# Nanobody against a bacterial glutaredoxin: what each mutation does at the interface

The target is a glutaredoxin from bacteria, one of a family of small enzymes that handle thiol-disulfide chemistry. The binder is a nanobody. All structures and rankings here come from a prediction model; nothing was measured at the bench.

Target sequence: MPETADTKVIVYTTPTCPDCRALKAWLDARGVPFEERDLSDQTVMEEAKARTGVRVAPITLVGEKVFYGTFPSQKPGLAEALGLSKAA

Starting nanobody: QVQLVETGGGLVQAGGSLRLSCAASGSISSIALMGWFRQAPGKEREFVATILWEGGSTYYADSVKGRFTISRDNGKNMVYLQMHSLKPEDTAIYYCAAADFGSITDERDYAYWGQGTQVTVSS

Numbering runs sequentially along each chain, so it won't match the usual antibody schemes.

In its modelled pose, the starting design uses all three CDRs. In CDR1, the backbones of S30 and I31 hydrogen-bond to the target's R55, A32 packs against R55, and L33 rests on the target's V56. In CDR2, L52 covers V56 and Y68, while Y59 sits over G69, T70 and S73. CDR3 does the most: D100, F101 and G102 gather around R55, S103 meets C17, I104 lies on V56, G69 and T70, and D106, R108 and D109 reach the T14 to P18 stretch.

Each candidate below mutates the running best, meaning the best-ranked design up to that point.

## 1. L33T with T105D

L33, in CDR1, packs on the target's V56. T105, in CDR3, only grazes P18, D19 and T70. The pair swaps a greasy side chain for a polar one and a neutral one for an acid.

This candidate ranks far worse, so the starting design stays the running best. The model can't place the variant with confidence, leaving no new contacts to read. One plausible problem is D105 facing the target's D19, like charge against like, but the pair doesn't show which mutation hurts.

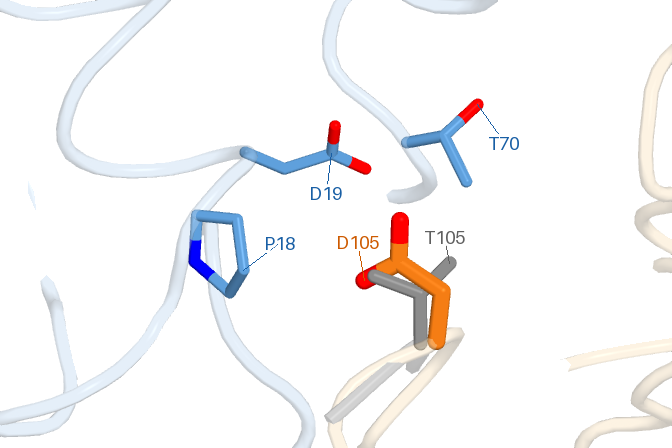
T105D, laid onto the earlier design's pose, near target residues P18, D19 and T70; old side chain gray, new one orange, target residues blue. These views use one predicted model apiece and draw its polar contacts as dashes; the text goes by what most predictions agree on, which may be fewer bonds.

## 2. I31R with Y59I

I31 (CDR1) touches the target's R55 through its backbone. Y59 (CDR2) lays its ring over G69, T70 and S73. One mutation adds a positive charge; the other removes an aromatic ring.

Again the ranking drops a long way, and the running best is unchanged. No reliable pose comes back. R31 would bring a positive charge close to R55, which is also positive, and that may be part of the trouble; the loss of the ring can't be ruled out either.

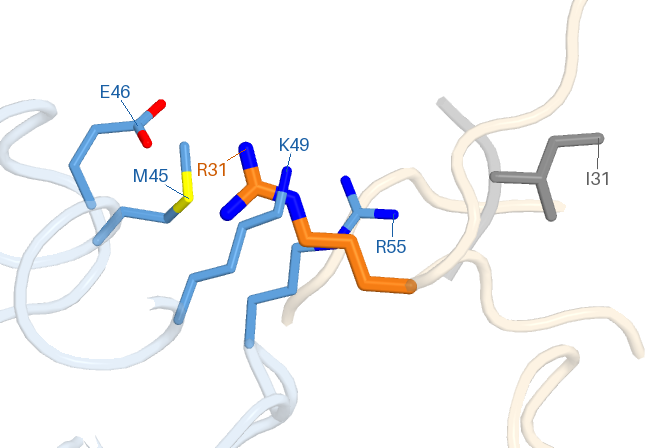
I31R, laid onto the earlier design's pose, with target residues M45, E46, K49 and R55.

## 3. T105Y

Here T105 is mutated alone. It has only light contact with the target's P18, D19 and T70, so there is room to ask whether a large aromatic side chain finds more to hold.

The candidate ranks about the same and is not carried forward. Y105 does pack on D19 and T70, S103 adds contact with A57, and D109 now packs on T14. The extra contact brings no predicted gain, and the contacts don't say why.

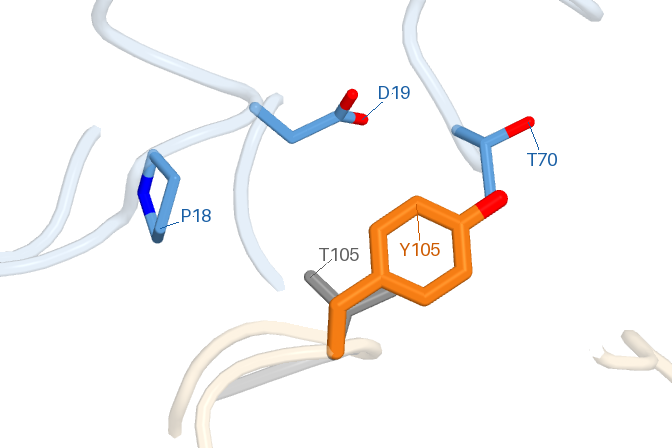
T105Y beside target residues P18, D19 and T70.

## 4. I104V

I104, in the middle of CDR3, packs on the target's V56, G69 and T70. Valine keeps the greasy, branched character but is slightly smaller.

This one ranks better and becomes the running best. V104 itself packs only on T70, so its own contacts don't account for the gain. Next door, T105 now hydrogen-bonds to the target's D19, which may help compensate.

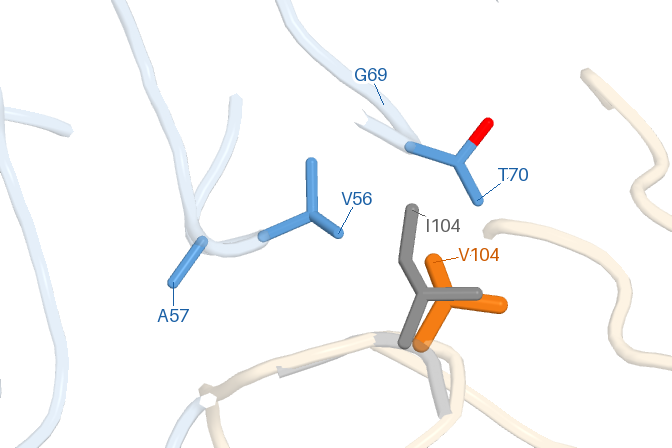
I104V with target residues V56, A57, G69 and T70.

## 5. A32V with R108L

A32 (CDR1) packs on the target's R55, and R108 (late CDR3) packs on T16. The mutations enlarge the first side chain and replace the charge of the second with a greasy group.

The result ranks far worse, and the I104V design remains the running best. The predicted pose is too uncertain to interpret. V32 may be too bulky beside R55, though losing the arginine could matter just as much.

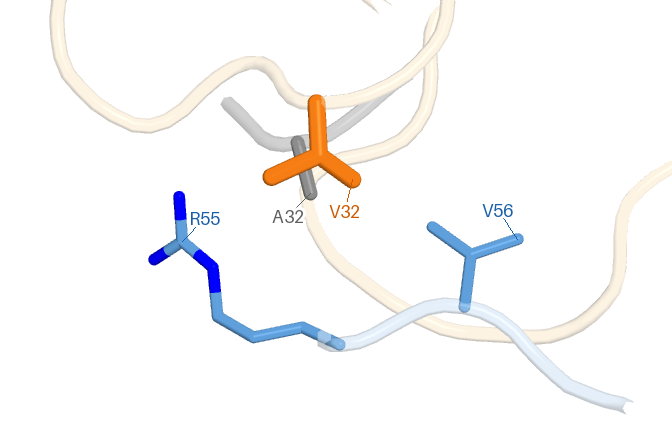
A32V near target residues R55 and V56.

## 6. A32G with D106S

A32 still packs on R55. D106, in CDR3, hydrogen-bonds to the target's T16 and packs on T16 and P18. Both positions get smaller, and position 106 loses its charge.

The pair ranks better and is carried forward. G32 now just brushes R55, while the S106 side chain hydrogen-bonds to T16 and to its backbone. The backbone bond to R55 passes from S30 to S29, and D100 forms salt bridges with K49 and R55. On the debit side, L33 loses V56 and T105 loses D19. The new pairing of opposite charges at D100 probably helps, but credit can't be divided between the two mutations.

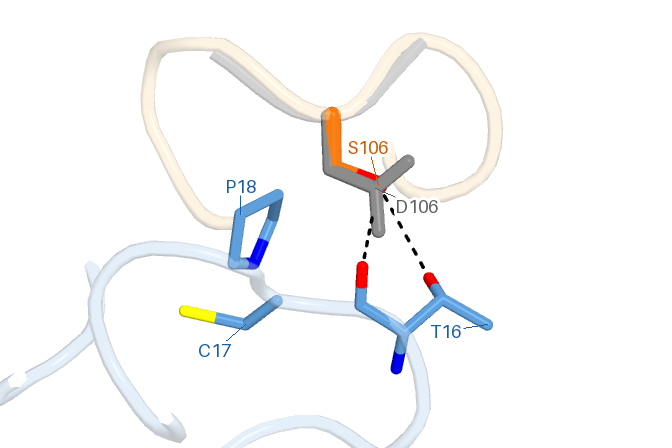
D106S with target residues T16, C17 and P18.

## 7. S103T

S103 sits in CDR3 against the target's C17 and A57. Threonine keeps the hydroxyl and adds one methyl group.

That small change ranks far worse, and the running best stands. T103 still packs on C17 and A57, and F101 gains contact with A57. However, S106 loses its hydrogen bonds to T16, and D109 loses its bond to T14. The likely reading is that the added bulk disturbs the neighbouring part of the loop.

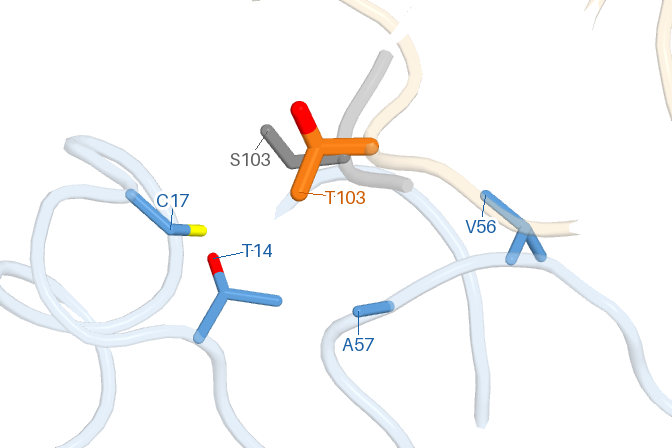
S103T with target residues T14, C17, V56 and A57.

## 8. Y59W

Y59, in CDR2, now packs on the target's G69 and T70. Tryptophan offers a larger aromatic surface that can still hydrogen-bond.

The candidate ranks better and becomes the running best. W59 packs on V56, Y68, G69 and T70 and hydrogen-bonds to S73. Around it, L33 regains V56, L52 reaches V54, and S57 hydrogen-bonds to Y68; G102 gives up its backbone bond with R55. The broader ring system probably suits this mostly uncharged patch.

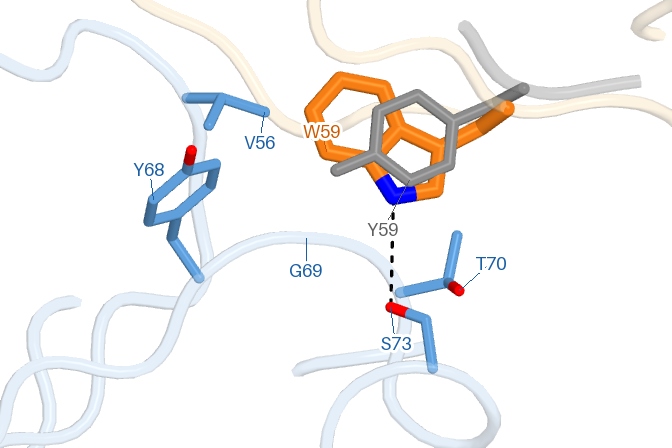
Y59W with target residues V56, Y68, G69, T70 and S73.

## 9. G32L with L33A

These neighbours are both in CDR1. G32 barely meets the target's R55, while L33 packs on V56. The mutations put bulk at 32 and take it away at 33.

The double mutant ranks far worse and is dropped. The model has no trustworthy pose for it. Alanine would leave less greasy surface against V56, a reasonable suspect, but leucine at 32 is equally untested on its own.

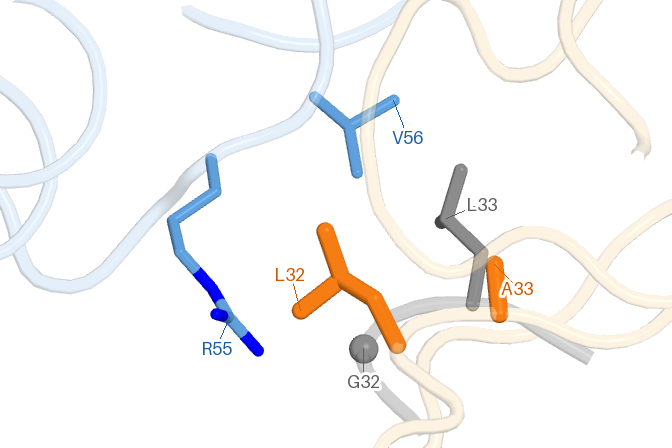
G32L and L33A near target residues R55 and V56.

## 10. S29G with F101Y

S29 (CDR1) holds the target's R55 through its backbone. F101 (CDR3) is buried among L39, M45, A48, K49, R55, V56 and I59. The mutations remove one side chain and add a hydroxyl to the other.

This candidate ranks far worse, leaving the running best in place. Its pose is not confidently predicted. A polar hydroxyl may fit poorly among so many greasy neighbours, but this pair alone can't separate that from the glycine.

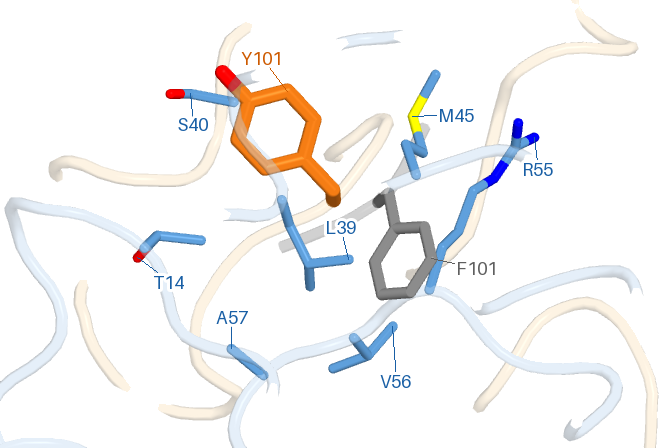
F101Y with target residues T14, L39, S40, M45, R55, V56 and A57.

## 11. S57L

S57, in CDR2, hydrogen-bonds to the target's Y68. Leucine is larger and can't make that bond with its side chain.

The predicted ranking falls far below the running best, which is kept. L57 packs on Y68 instead, and L52 loses V54. F101 gains A57 and G102 recovers its backbone bond with R55, yet these don't rescue the design. Losing the polar link to Y68 is the simplest explanation.

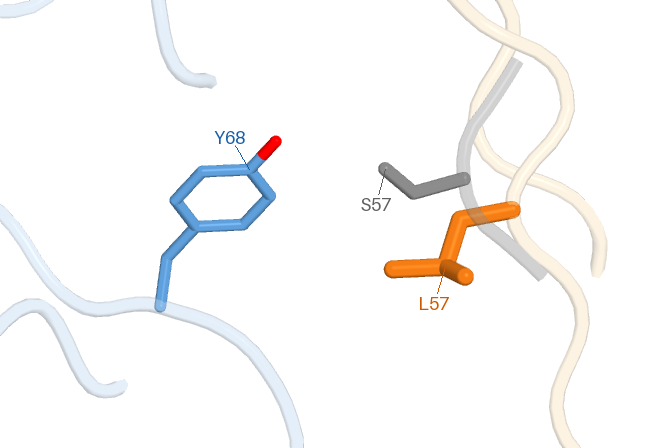
S57L beside target residue Y68.

## 12. L33I with S106Q

L33 packs on the target's V56. S106 has only slight contact with T16, C17 and P18 in the current model. Isoleucine is a close greasy relative of leucine; glutamine is a longer, uncharged polar side chain.

Together they rank better and become the running best. I33 keeps its packing on V56. The Q106 side chain hydrogen-bonds to T16 and to the backbones of P15 and C17, and packs on P18. V104 adds a backbone bond with A57, while L52 loses V54. Glutamine's longer polar reach is the likelier source of the gain, though the two mutations weren't separated.

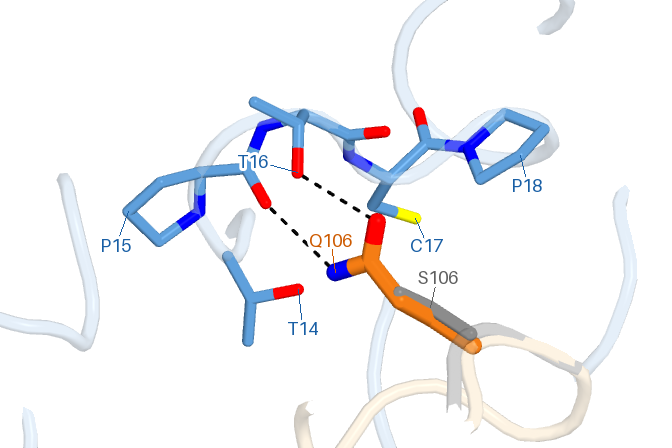
S106Q with target residues T14, P15, T16, C17 and P18.

## 13. S29P with S103E

S29 offers its backbone to the target's R55, and S103 packs on C17 and A57. Proline stiffens the first position; glutamate brings size and negative charge to the second.

The pair ranks far worse and goes no further. No dependable pose emerges. Position 103 already reacted badly to threonine alone, so the still larger glutamate is a natural suspect, but proline's share remains unknown.

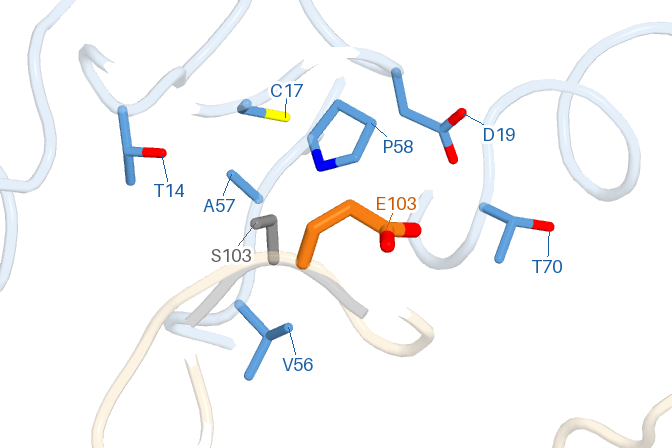
S103E with target residues T14, C17, D19, V56, A57, P58 and T70.

## 14. S29T

S29 is mutated alone this time, to a slightly larger residue that also carries a hydroxyl. Its known contact is the backbone hydrogen bond to the target's R55.

The candidate ranks level with the running best and isn't adopted. T29 makes the same backbone bond. Since the side chain isn't what touches R55, a small change there plausibly matters little.

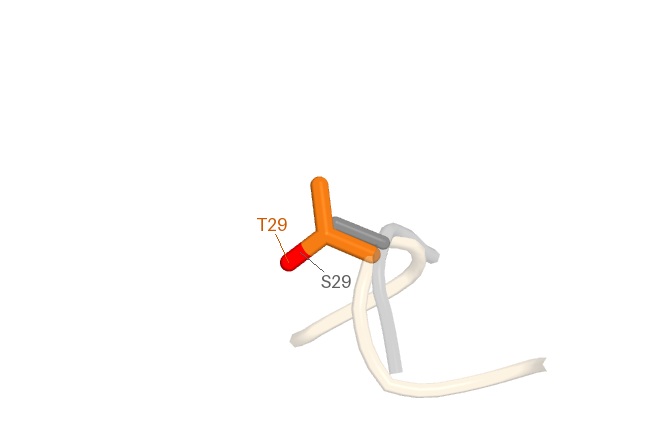
S29T, with no target residue close enough to be drawn.

## 15. W59Y with F101H

W59 packs on the target's V56, Y68, G69 and T70 and hydrogen-bonds to S73. F101 fills its pocket from L39 to I59. The mutations restore the original tyrosine at 59 and put a more polar ring at 101.

It ranks far worse, and the running best holds. Once more the model offers no confident placement. Histidine's polarity may suit the greasy pocket badly, but both positions changed at once.

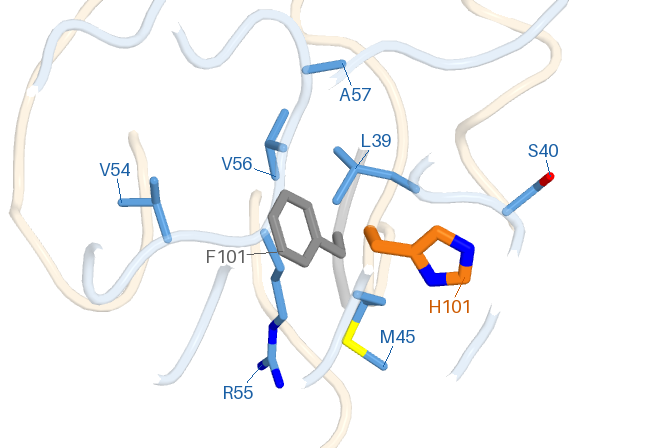
F101H with target residues L39, S40, M45, V54, R55, V56 and A57.

## 16. F101Y

This mutation returns without a partner. F101 still packs on the target's L39, M45, A48, K49, R55, V56 and I59, and tyrosine differs from it by a single hydroxyl.

On its own it ranks far worse, so it isn't kept. The pose is again unreliable. This shows that F101Y is enough to spoil the prediction without S29G, and a polar group entering a largely greasy pocket remains the best guess.

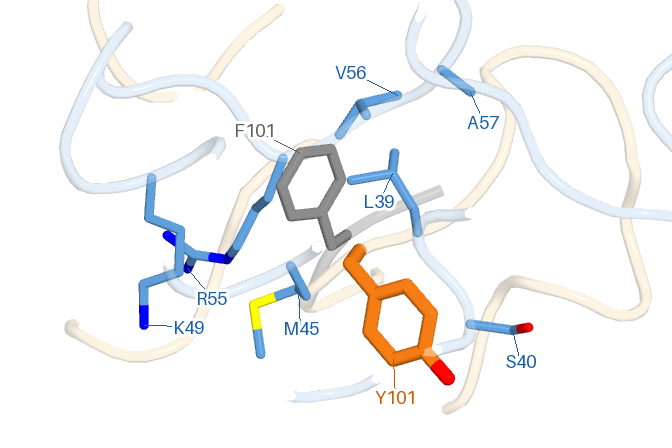
F101Y with target residues L39, S40, M45, K49, R55, V56 and A57.

## Where the design ends up

The overall best is the candidate from section 12, carrying A32G, L33I, Y59W, I104V and D106Q relative to the start. It ranks far better than the starting design, with a confidently predicted interface.

Final nanobody: QVQLVETGGGLVQAGGSLRLSCAASGSISSIGIMGWFRQAPGKEREFVATILWEGGSTWYADSVKGRFTISRDNGKNMVYLQMHSLKPEDTAIYYCAAADFGSVTQERDYAYWGQGTQVTVSS

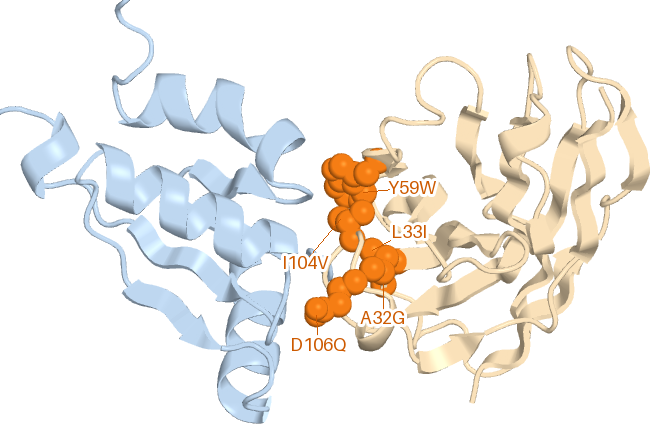
The whole final complex, target pale blue and binder pale orange, with the side chains that differ from the start as orange spheres.

## What this target wants from a binder

The predictions favor a greasy anchor at the centre. F101 should stay phenylalanine: it fills the pocket lined by L39, M45, A48, V56 and I59, and tyrosine alone is enough to lose the pose. Nearby, D100 pairs its negative charge with K49 and R55, a contact worth keeping although it was never mutated.

Over V56, Y68, G69 and T70, they favor a broad aromatic at 59, with tryptophan ahead of tyrosine. Position 33 suits a large greasy residue such as leucine or isoleucine; threonine and alanine appear only in failed pairs. Valine edges out isoleucine at 104. At 57, keep the small polar serine that bonds to Y68, not leucine.

Along T14 to P18, an uncharged polar side chain at 106 looks best, with glutamine reaching furthest, though both changes there came with a partner. Position 103 needs to stay small, since even threonine is too much. R108 and D109 contact T16 and T14 in the final model, and the one change to R108 came in a failed pair.

In CDR1, R55 is held largely by backbone, so threonine is tolerated at 29. Glycine at 32 sits in the best design, while valine and leucine there appear only in failed pairs. Position 105 accepts threonine or tyrosine; an acid facing D19 is best avoided, as is extra positive charge near R55, though both cautions rest on paired mutations.